Student: The target is a MarR family DNA-binding transcriptional regulator from unclassified Oscillospiraceae.

Its sequence is: MISREDMPVGLKFSIVGRTFKSRIDDLVRDSGLTSVQAGVLMALYKFESCGEDREVIQKDLEQAVGLTHQTMTEIIKKLEMNGFIECAQSTKDKRSKSIKTTVKARAIHENMGKTDEKVFKEMCEGISEDKQAELIATLDAMLDNILEKEGK

The starting minibinder is: SRLERLFKMLEEAIKELKQMDKDSSWEYEYFKEHIFDIADAIEAVAANGDDGPDVDEVDEKVYEYVKKLRKL

Computed backbone of the complex, before any changes:
């Protein structure tokens, strides 16, 4: 058996990162959403959470997620049909529809906010709280280095 | 189509992975990560295409491959 000490550090990052993402995706799909649908809902949550009482229309979501108009129309129909969003006539453009999350979608979003923490705890089984805190601090420092070099 | 070619690449890469010795080298894990990258590319192509299969159908199909790949 080859020791993990011989594994390149970049491969360690890739495996850990992909495993993290995969476990989060599993939990999202248990909520009845595809990855694409979850992405659209996430964009809608971000618009709603900005504290502005702005009307969100389909074009806003298309631009935020990078989906074509046809694809977004299909996703919106599925999300509405399954009770995740509600559509109403836009107050500013009567040809457009205002899009909002439902209580069902917001409950899933709240649970997904806890999902990240849950996955981290599972992956850190047998690792002390002090070492977990040190890991997070080290990751933050690495992020600072990355952003500083790109002029942020 | 481009999607059909990418799915064929994904399937062929998984077959190649199964022929590799997973216990003797970290190269197995490195190649496995490459296969996950192919899966990501399929999702990106589907999201940006105007013709072809339903994007949710592509997403579900890719997820089934990903689940199998994780067990290898």
């Amino acid at each position: 058996m080859i020791s993990r000490e011989d594994m390149p550090v970049g491969l360690k990052f890739s495996i850990v990162g992909r495993t993290f993402k995969s476990r989060i995706d599993d939990l999202v799909r248990d909520s009845g959403l595809t990855s694409v649908q979850a992405g659209v809902l996430m964009a809608l949550y971000k618009f709603e959470s900005c504290g502005e009482d702005r009307e969100v229309i389909q074009k806003d979501l298309e631009q935020a997620v990078g989906l074509t108009h046809q694809t977004m129309t299909e996703i919106i129909k599925k999300l509405e049909m399954n009770g995740f969003i509600e559509c109403a006539q836009s107050t500013k453009d009567k040809r457009s529809k205002s899009i909002k999350t439902t209580v069902k979608a917001r409950a899933i979003h709240e649970n997904m906010g806890k999902t990240d923490e849950k996955v981290f705890k599972e992956m850190c089984e047998g690792i002390s709280e002090d070492k977990q805190a040190e890991l997070i601090a080290t990751l933050d420092a690495m992020l600072d280095n990355i952003l500083e070099k790109e002029g942020k | 189509s481009r999607l059909e070619r990418l799915f064929k690449m994904l399937e062929e890469a998984i077959k190649e992975l199964k022929q590799m010795d997973k216990d003797s080298s970290w190269e197995y894990e490195y190649f496995k990560e490459h296969i996950f990258d192919i899966a990501d590319a399929i999702e990106a192509v589907a999201a940006n295409g105007d013709d072809g299969p339903d994007v949710d159908e592509v997403d579900e199909k890719v997820y089934e491959y990903v689940k199998k790949l994780r067990k290898l």

Tutor: All the structures and binding changes here are computed predictions, not laboratory observations.

Student: The first candidate changes the binder's Glu29 to Asp. How does it do?

Tutor: It ranks better and becomes the parent sequence for the next swap. Glu29, in helix 2, rests against target Leu11 and Ile15, whereas Asp only grazes them, along with Ile2 and Met7. The shorter side chain may press less charge against this hydrophobic patch.

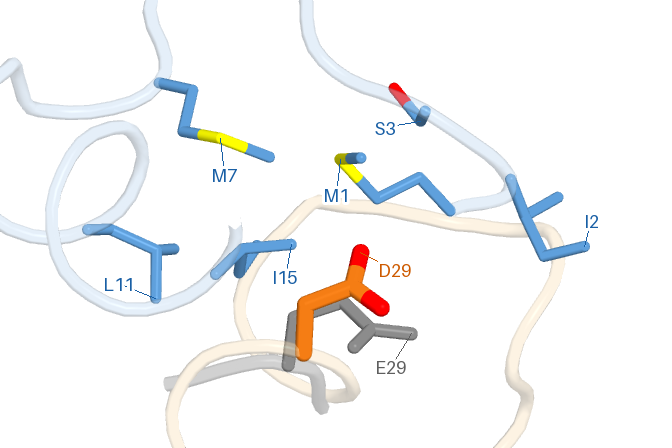
Glu29 to Asp near target Met7, Leu11 and Ile15, with the old side chain gray, the new one orange and target residues blue. The close-ups each come from a single predicted structure, whose polar contacts are dashed; the text follows the consensus of the predictions, so the two can differ.

Student: What about Asp23 to Asn?

Tutor: It ranks about the same, so the parent sequence stays. This loop residue only brushes target Ile2, and Asn adds a faint contact with Met1. Its charge seems to matter little.

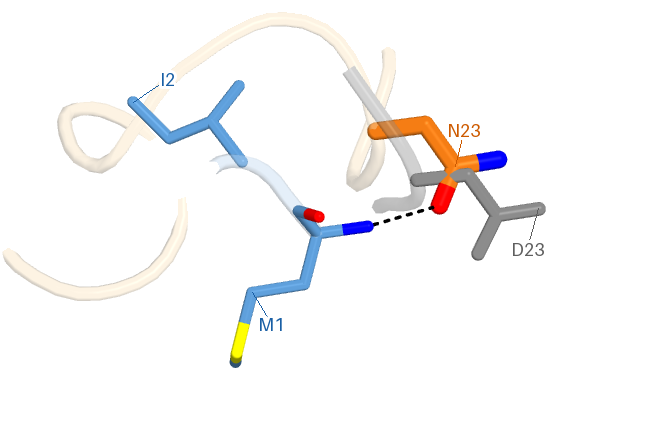
Asp23 to Asn beside target Met1 and Ile2.

Student: And Ser25 to Gly, Asp29 to Leu and Arg70 to Glu together?

Tutor: The candidate is level by the score and is not kept. Gly25 skims target Ile2, and Leu29 lies against Leu11 and Ile15. In helix 3, position 70 trades a salt bridge with target Asp26 for one with Arg23. The swaps could each be neutral or could offset one another.

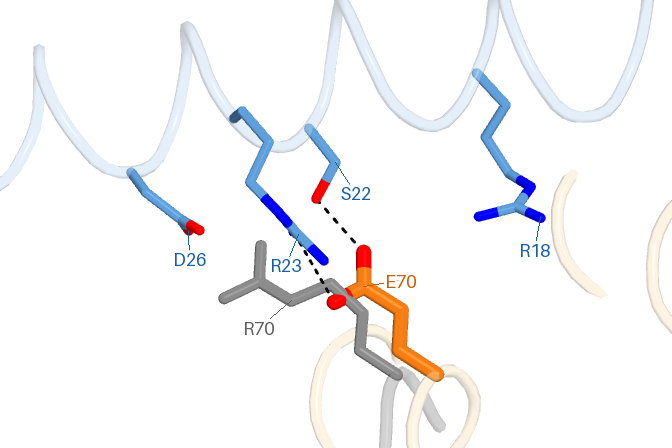
Arg70 to Glu with target Arg18, Ser22, Arg23 and Asp26.

Student: What comes of Ser24 to Ala, Glu43 to Pro and Tyr63 to Arg?

Tutor: That combination underperforms in silico. Tyr63, in helix 3, hydrogen-bonds to target Asp26 and leans on Arg29. Arg loses the bond and sets a positive charge beside that arginine. Proline may also strain helix 2, while Ala24 hardly reaches target Ile2. No single swap can be blamed.

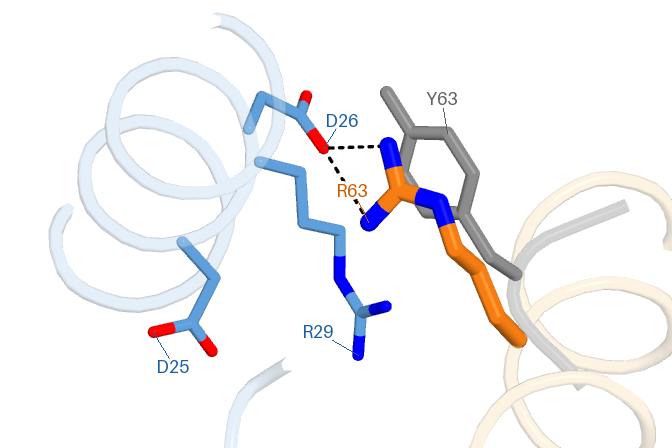
Tyr63 to Arg with target Asp25, Asp26 and Arg29.

Student: And Arg70 to Glu alone?

Tutor: It is predicted to improve binding, and it joins the parent sequence. Glu still hydrogen-bonds to target Ser22 and pairs with Arg23 in place of Asp26. Elsewhere, binder Trp26 gains contact with target Ile2, Ser3 and Arg4, though binder Asp37 and Asp40 lose their salt bridges to target Arg18. The result suggests that Gly25, Leu29 or both cancel this benefit in the earlier combination.

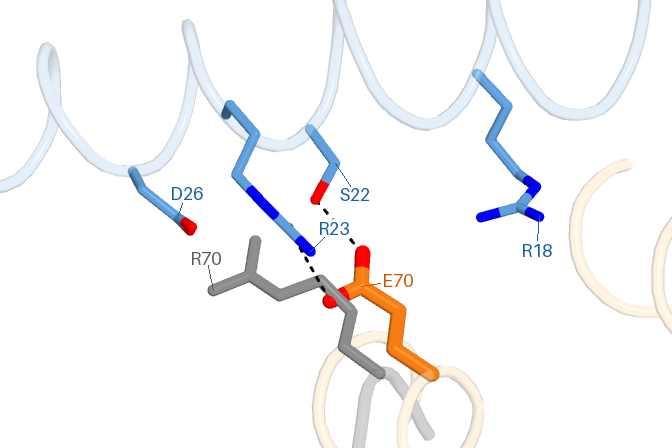
Arg70 to Glu alone, near target Ser22, Arg23 and Asp26.

Student: How does Ala47 to Met fare?

Tutor: Predicted binding is essentially unchanged, so Ala stays. From helix 2, Ala lightly touches target Leu67, Thr68 and Thr71. Met settles against Leu67, but that hydrophobic contact brings no net gain.

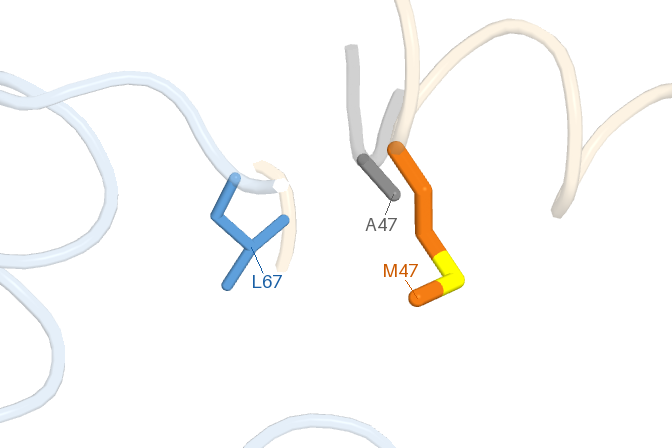
Ala47 to Met beside target Leu67.

Student: What about Tyr28 to Phe, Glu43 to Met and Asn48 to Ala?

Tutor: This candidate is superior by the score, and all three helix 2 swaps are carried forward. Position 28 has no lasting target contact either way. Met43 gains a light touch on target Val36, and Ala48 skims Thr68 where Asn skims Gly66 too. Binder Asp59 also gains contact with target Thr34 and a hydrogen bond to the Val36 backbone, while losing one to Arg29. Lower polarity at the rim may help, but the contacts single out no swap.

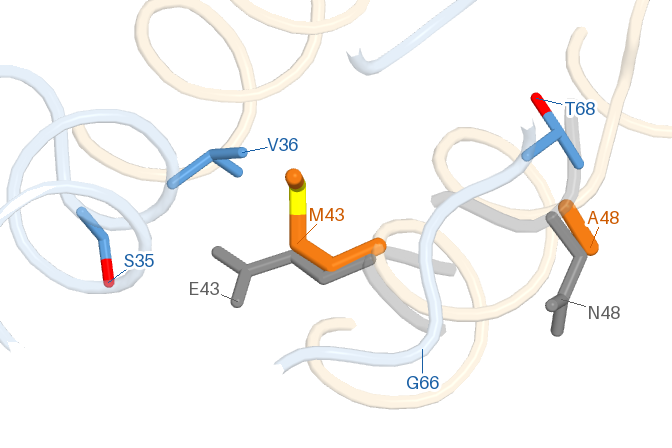
Asn48 to Ala and Glu43 to Met with target Ser35, Val36, Gly66 and Thr68.

Student: What does Ser25 to Trp do?

Tutor: It ranks worse. Both residues merely graze target Ile2 from the loop, so the contacts don't explain the drop.

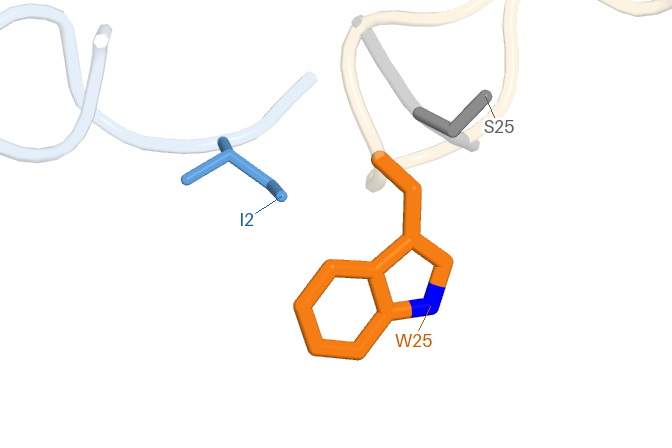
Ser25 to Trp beside target Ile2.

Student: And Ser25 to Ile?

Tutor: It also underperforms in silico, despite making firmer contact with target Ile2 than Ser does. Since both bulky hydrophobic replacements fall short, this loop may prefer a small residue.

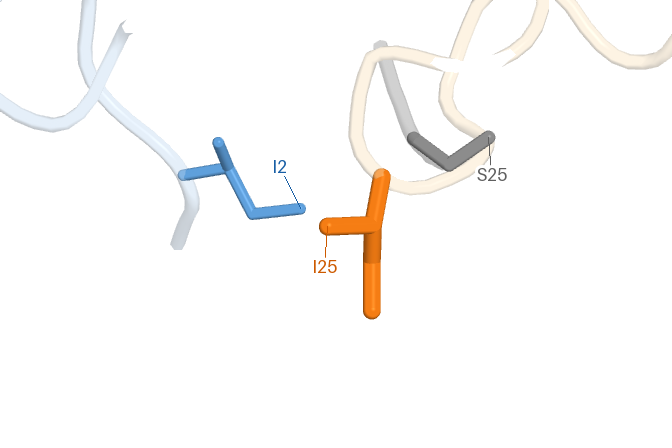
Ser25 to Ile beside target Ile2.

Student: How about Asp23 to Asn, Ala41 to Ser and Ala47 to Leu?

Tutor: Together they are predicted to impair binding. Asn23 remains peripheral, and position 41 stays clear of the target. Leu47 reaches target Val36 and Leu67, while binder Val55 loses its hold on Val36. Leu may be displacing a useful contact, though Ser could also weaken helix 2.

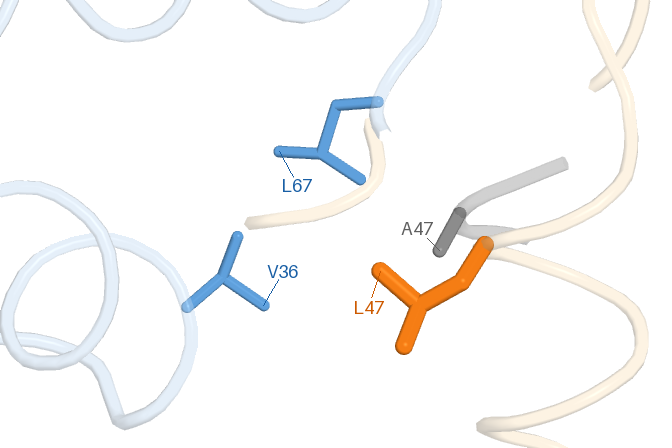
Ala47 to Leu with target Val36 and Leu67.

Student: What happens with Glu60 to Asp?

Tutor: It roughly ties with the parent sequence, which keeps Glu. This helix 3 position exchanges contact with target Thr34 for a salt bridge to Arg29, apparently an even trade.

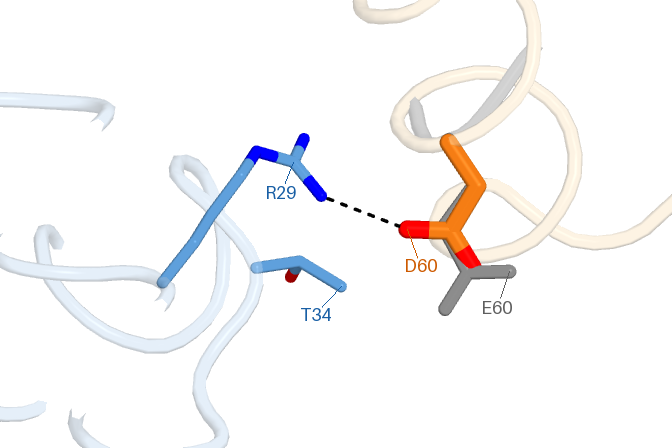
Glu60 to Asp with target Arg29 and Thr34.

Student: And Asp50 to Ala?

Tutor: That candidate is inferior by the score. Asp50 hydrogen-bonds to target Thr68 and makes a backbone hydrogen bond with Gln70. Ala holds neither, which suggests that Asp tethers this binder loop to the target.

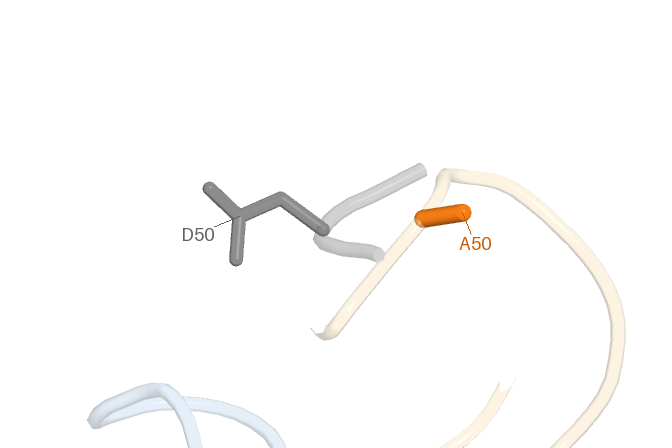
Asp50 to Ala, with the old binder laid onto the new pose and no target residue close enough to draw.

Student: How does Asp56 to Leu compare?

Tutor: It ranks far worse. From helix 3, Asp56 hydrogen-bonds to target Thr34 and Gln37 and forms a salt bridge with Lys78. Leu sits against target Val36, Gln37 and Lys78, but its side chain can make none of those bonds. Binder Asp54 loses its own bridge to Lys78 as well. Hydrophobic contact seems a poor substitute for this polar network.

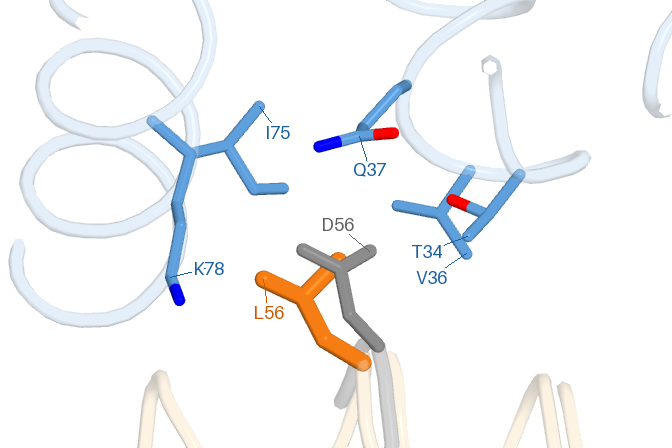
Asp56 to Leu with target Thr34, Val36, Gln37 and Lys78.

Student: What about Tyr63 to Glu?

Tutor: It is predicted to impair binding greatly. Glu gains a salt bridge with target Arg29, but replaces the hydrogen bond to Asp26 with two negative charges side by side. Arg at this position has the mirror problem with Arg29. Neutral Tyr probably suits the site because it engages both charged neighbors and repels neither.

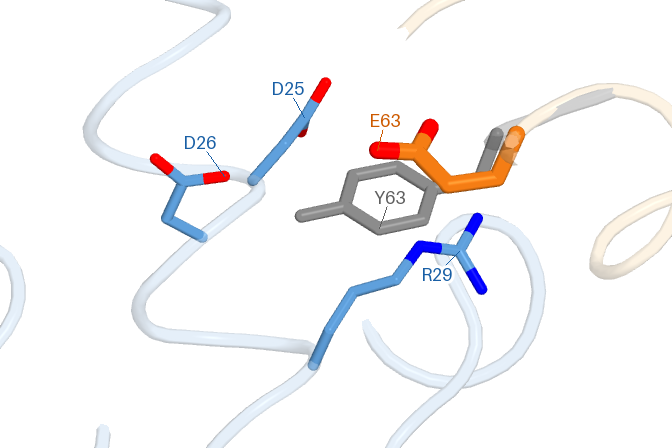
Tyr63 to Glu with target Asp25, Asp26 and Arg29.

Student: And Glu33 to Pro?

Tutor: It underperforms by a wide margin in silico. Glu33 hydrogen-bonds to target Ser14, lies against Ile15 and forms a salt bridge with Arg18, whereas Pro makes only glancing contacts. Binder Trp26 also loses target Asp6, Met7 and Pro8. Proline cannot donate a backbone hydrogen bond, so distortion of helix 2 may add to the cost of the lost side chain.

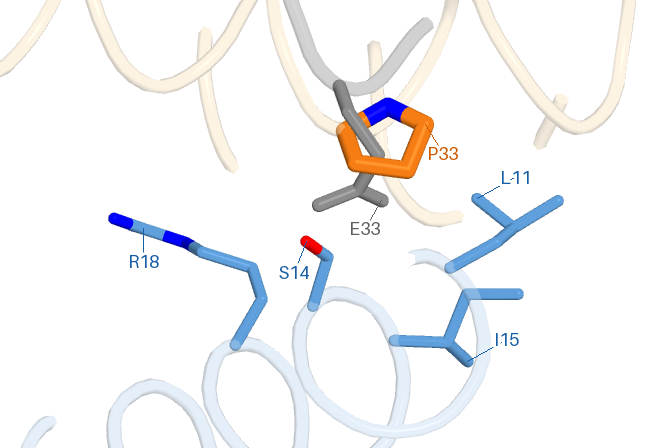
Glu33 to Pro with target Leu11, Ser14, Ile15 and Arg18.

Student: What does Phe36 to Arg give?

Tutor: A candidate that ranks worse. Phe36, in helix 2, lies against target Arg18. Arg keeps that contact but brings like charges together, and binder Glu33 loses its hydrogen bond to target Ser14. An aromatic ring is likely the more comfortable neighbor for this arginine.

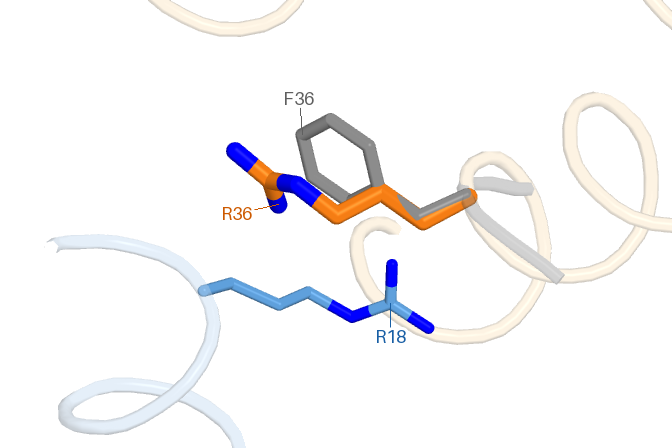
Phe36 to Arg beside target Arg18.

Student: And Lys67 to Leu?

Tutor: By the score, it is inferior. Lys67, in helix 3, hydrogen-bonds to target Ser22 and pairs with Asp26, while Leu makes no lasting contact. Those bonds appear to outweigh any repulsion between Lys and the nearby target Arg23.

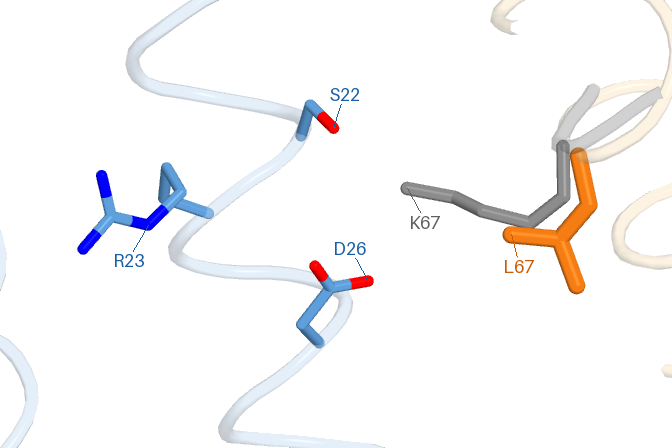
Lys67 to Leu with target Ser22, Arg23 and Asp26.

Student: Which candidate is best overall?

Tutor: The one carrying Tyr28 to Phe, Glu29 to Asp, Glu43 to Met, Asn48 to Ala and Arg70 to Glu. It ranks far better than the start, and its interface is predicted with confidence.

Its sequence is: SRLERLFKMLEEAIKELKQMDKDSSWEFDYFKEHIFDIADAIMAVAAAGDDGPDVDEVDEKVYEYVKKLEKL

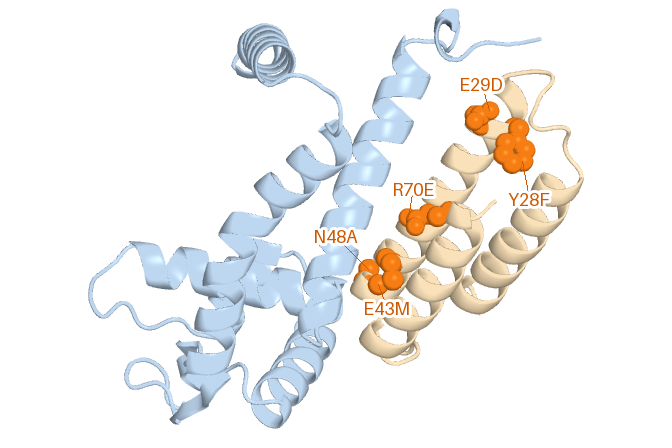
The final complex, with the target pale blue, the binder pale orange and side chains that differ from the start as orange spheres.

Student: So what does this target want from a binder?

Tutor: The predictions favor well-matched polar side chains. Binder Asp56 serves target Thr34, Gln37 and Lys78, neutral Tyr63 spans target Asp26 and Arg29, and Glu33 meets target Ser14 and Arg18. The largest losses come at these positions, although Glu33 is compared only with proline. In support, the predictions favor aromatic Phe36 beside target Arg18, Asp50 near target Thr68, and Lys67 and Glu70 around target Ser22.

Binder Trp26 and Tyr30 cover the hydrophobic patch around target Pro8 and Leu11, while Val55 and Asp59 sit by target Val36, but no swap tests those four. At the edges, the predictions favor Asp over Glu at binder position 29, a small residue at 25, and Phe28, Met43 and Ala48 as a group. They argue against a charge at 63, a positive charge at 36, proline in helix 2, and giving up hydrogen bonds or salt bridges for hydrophobic bulk.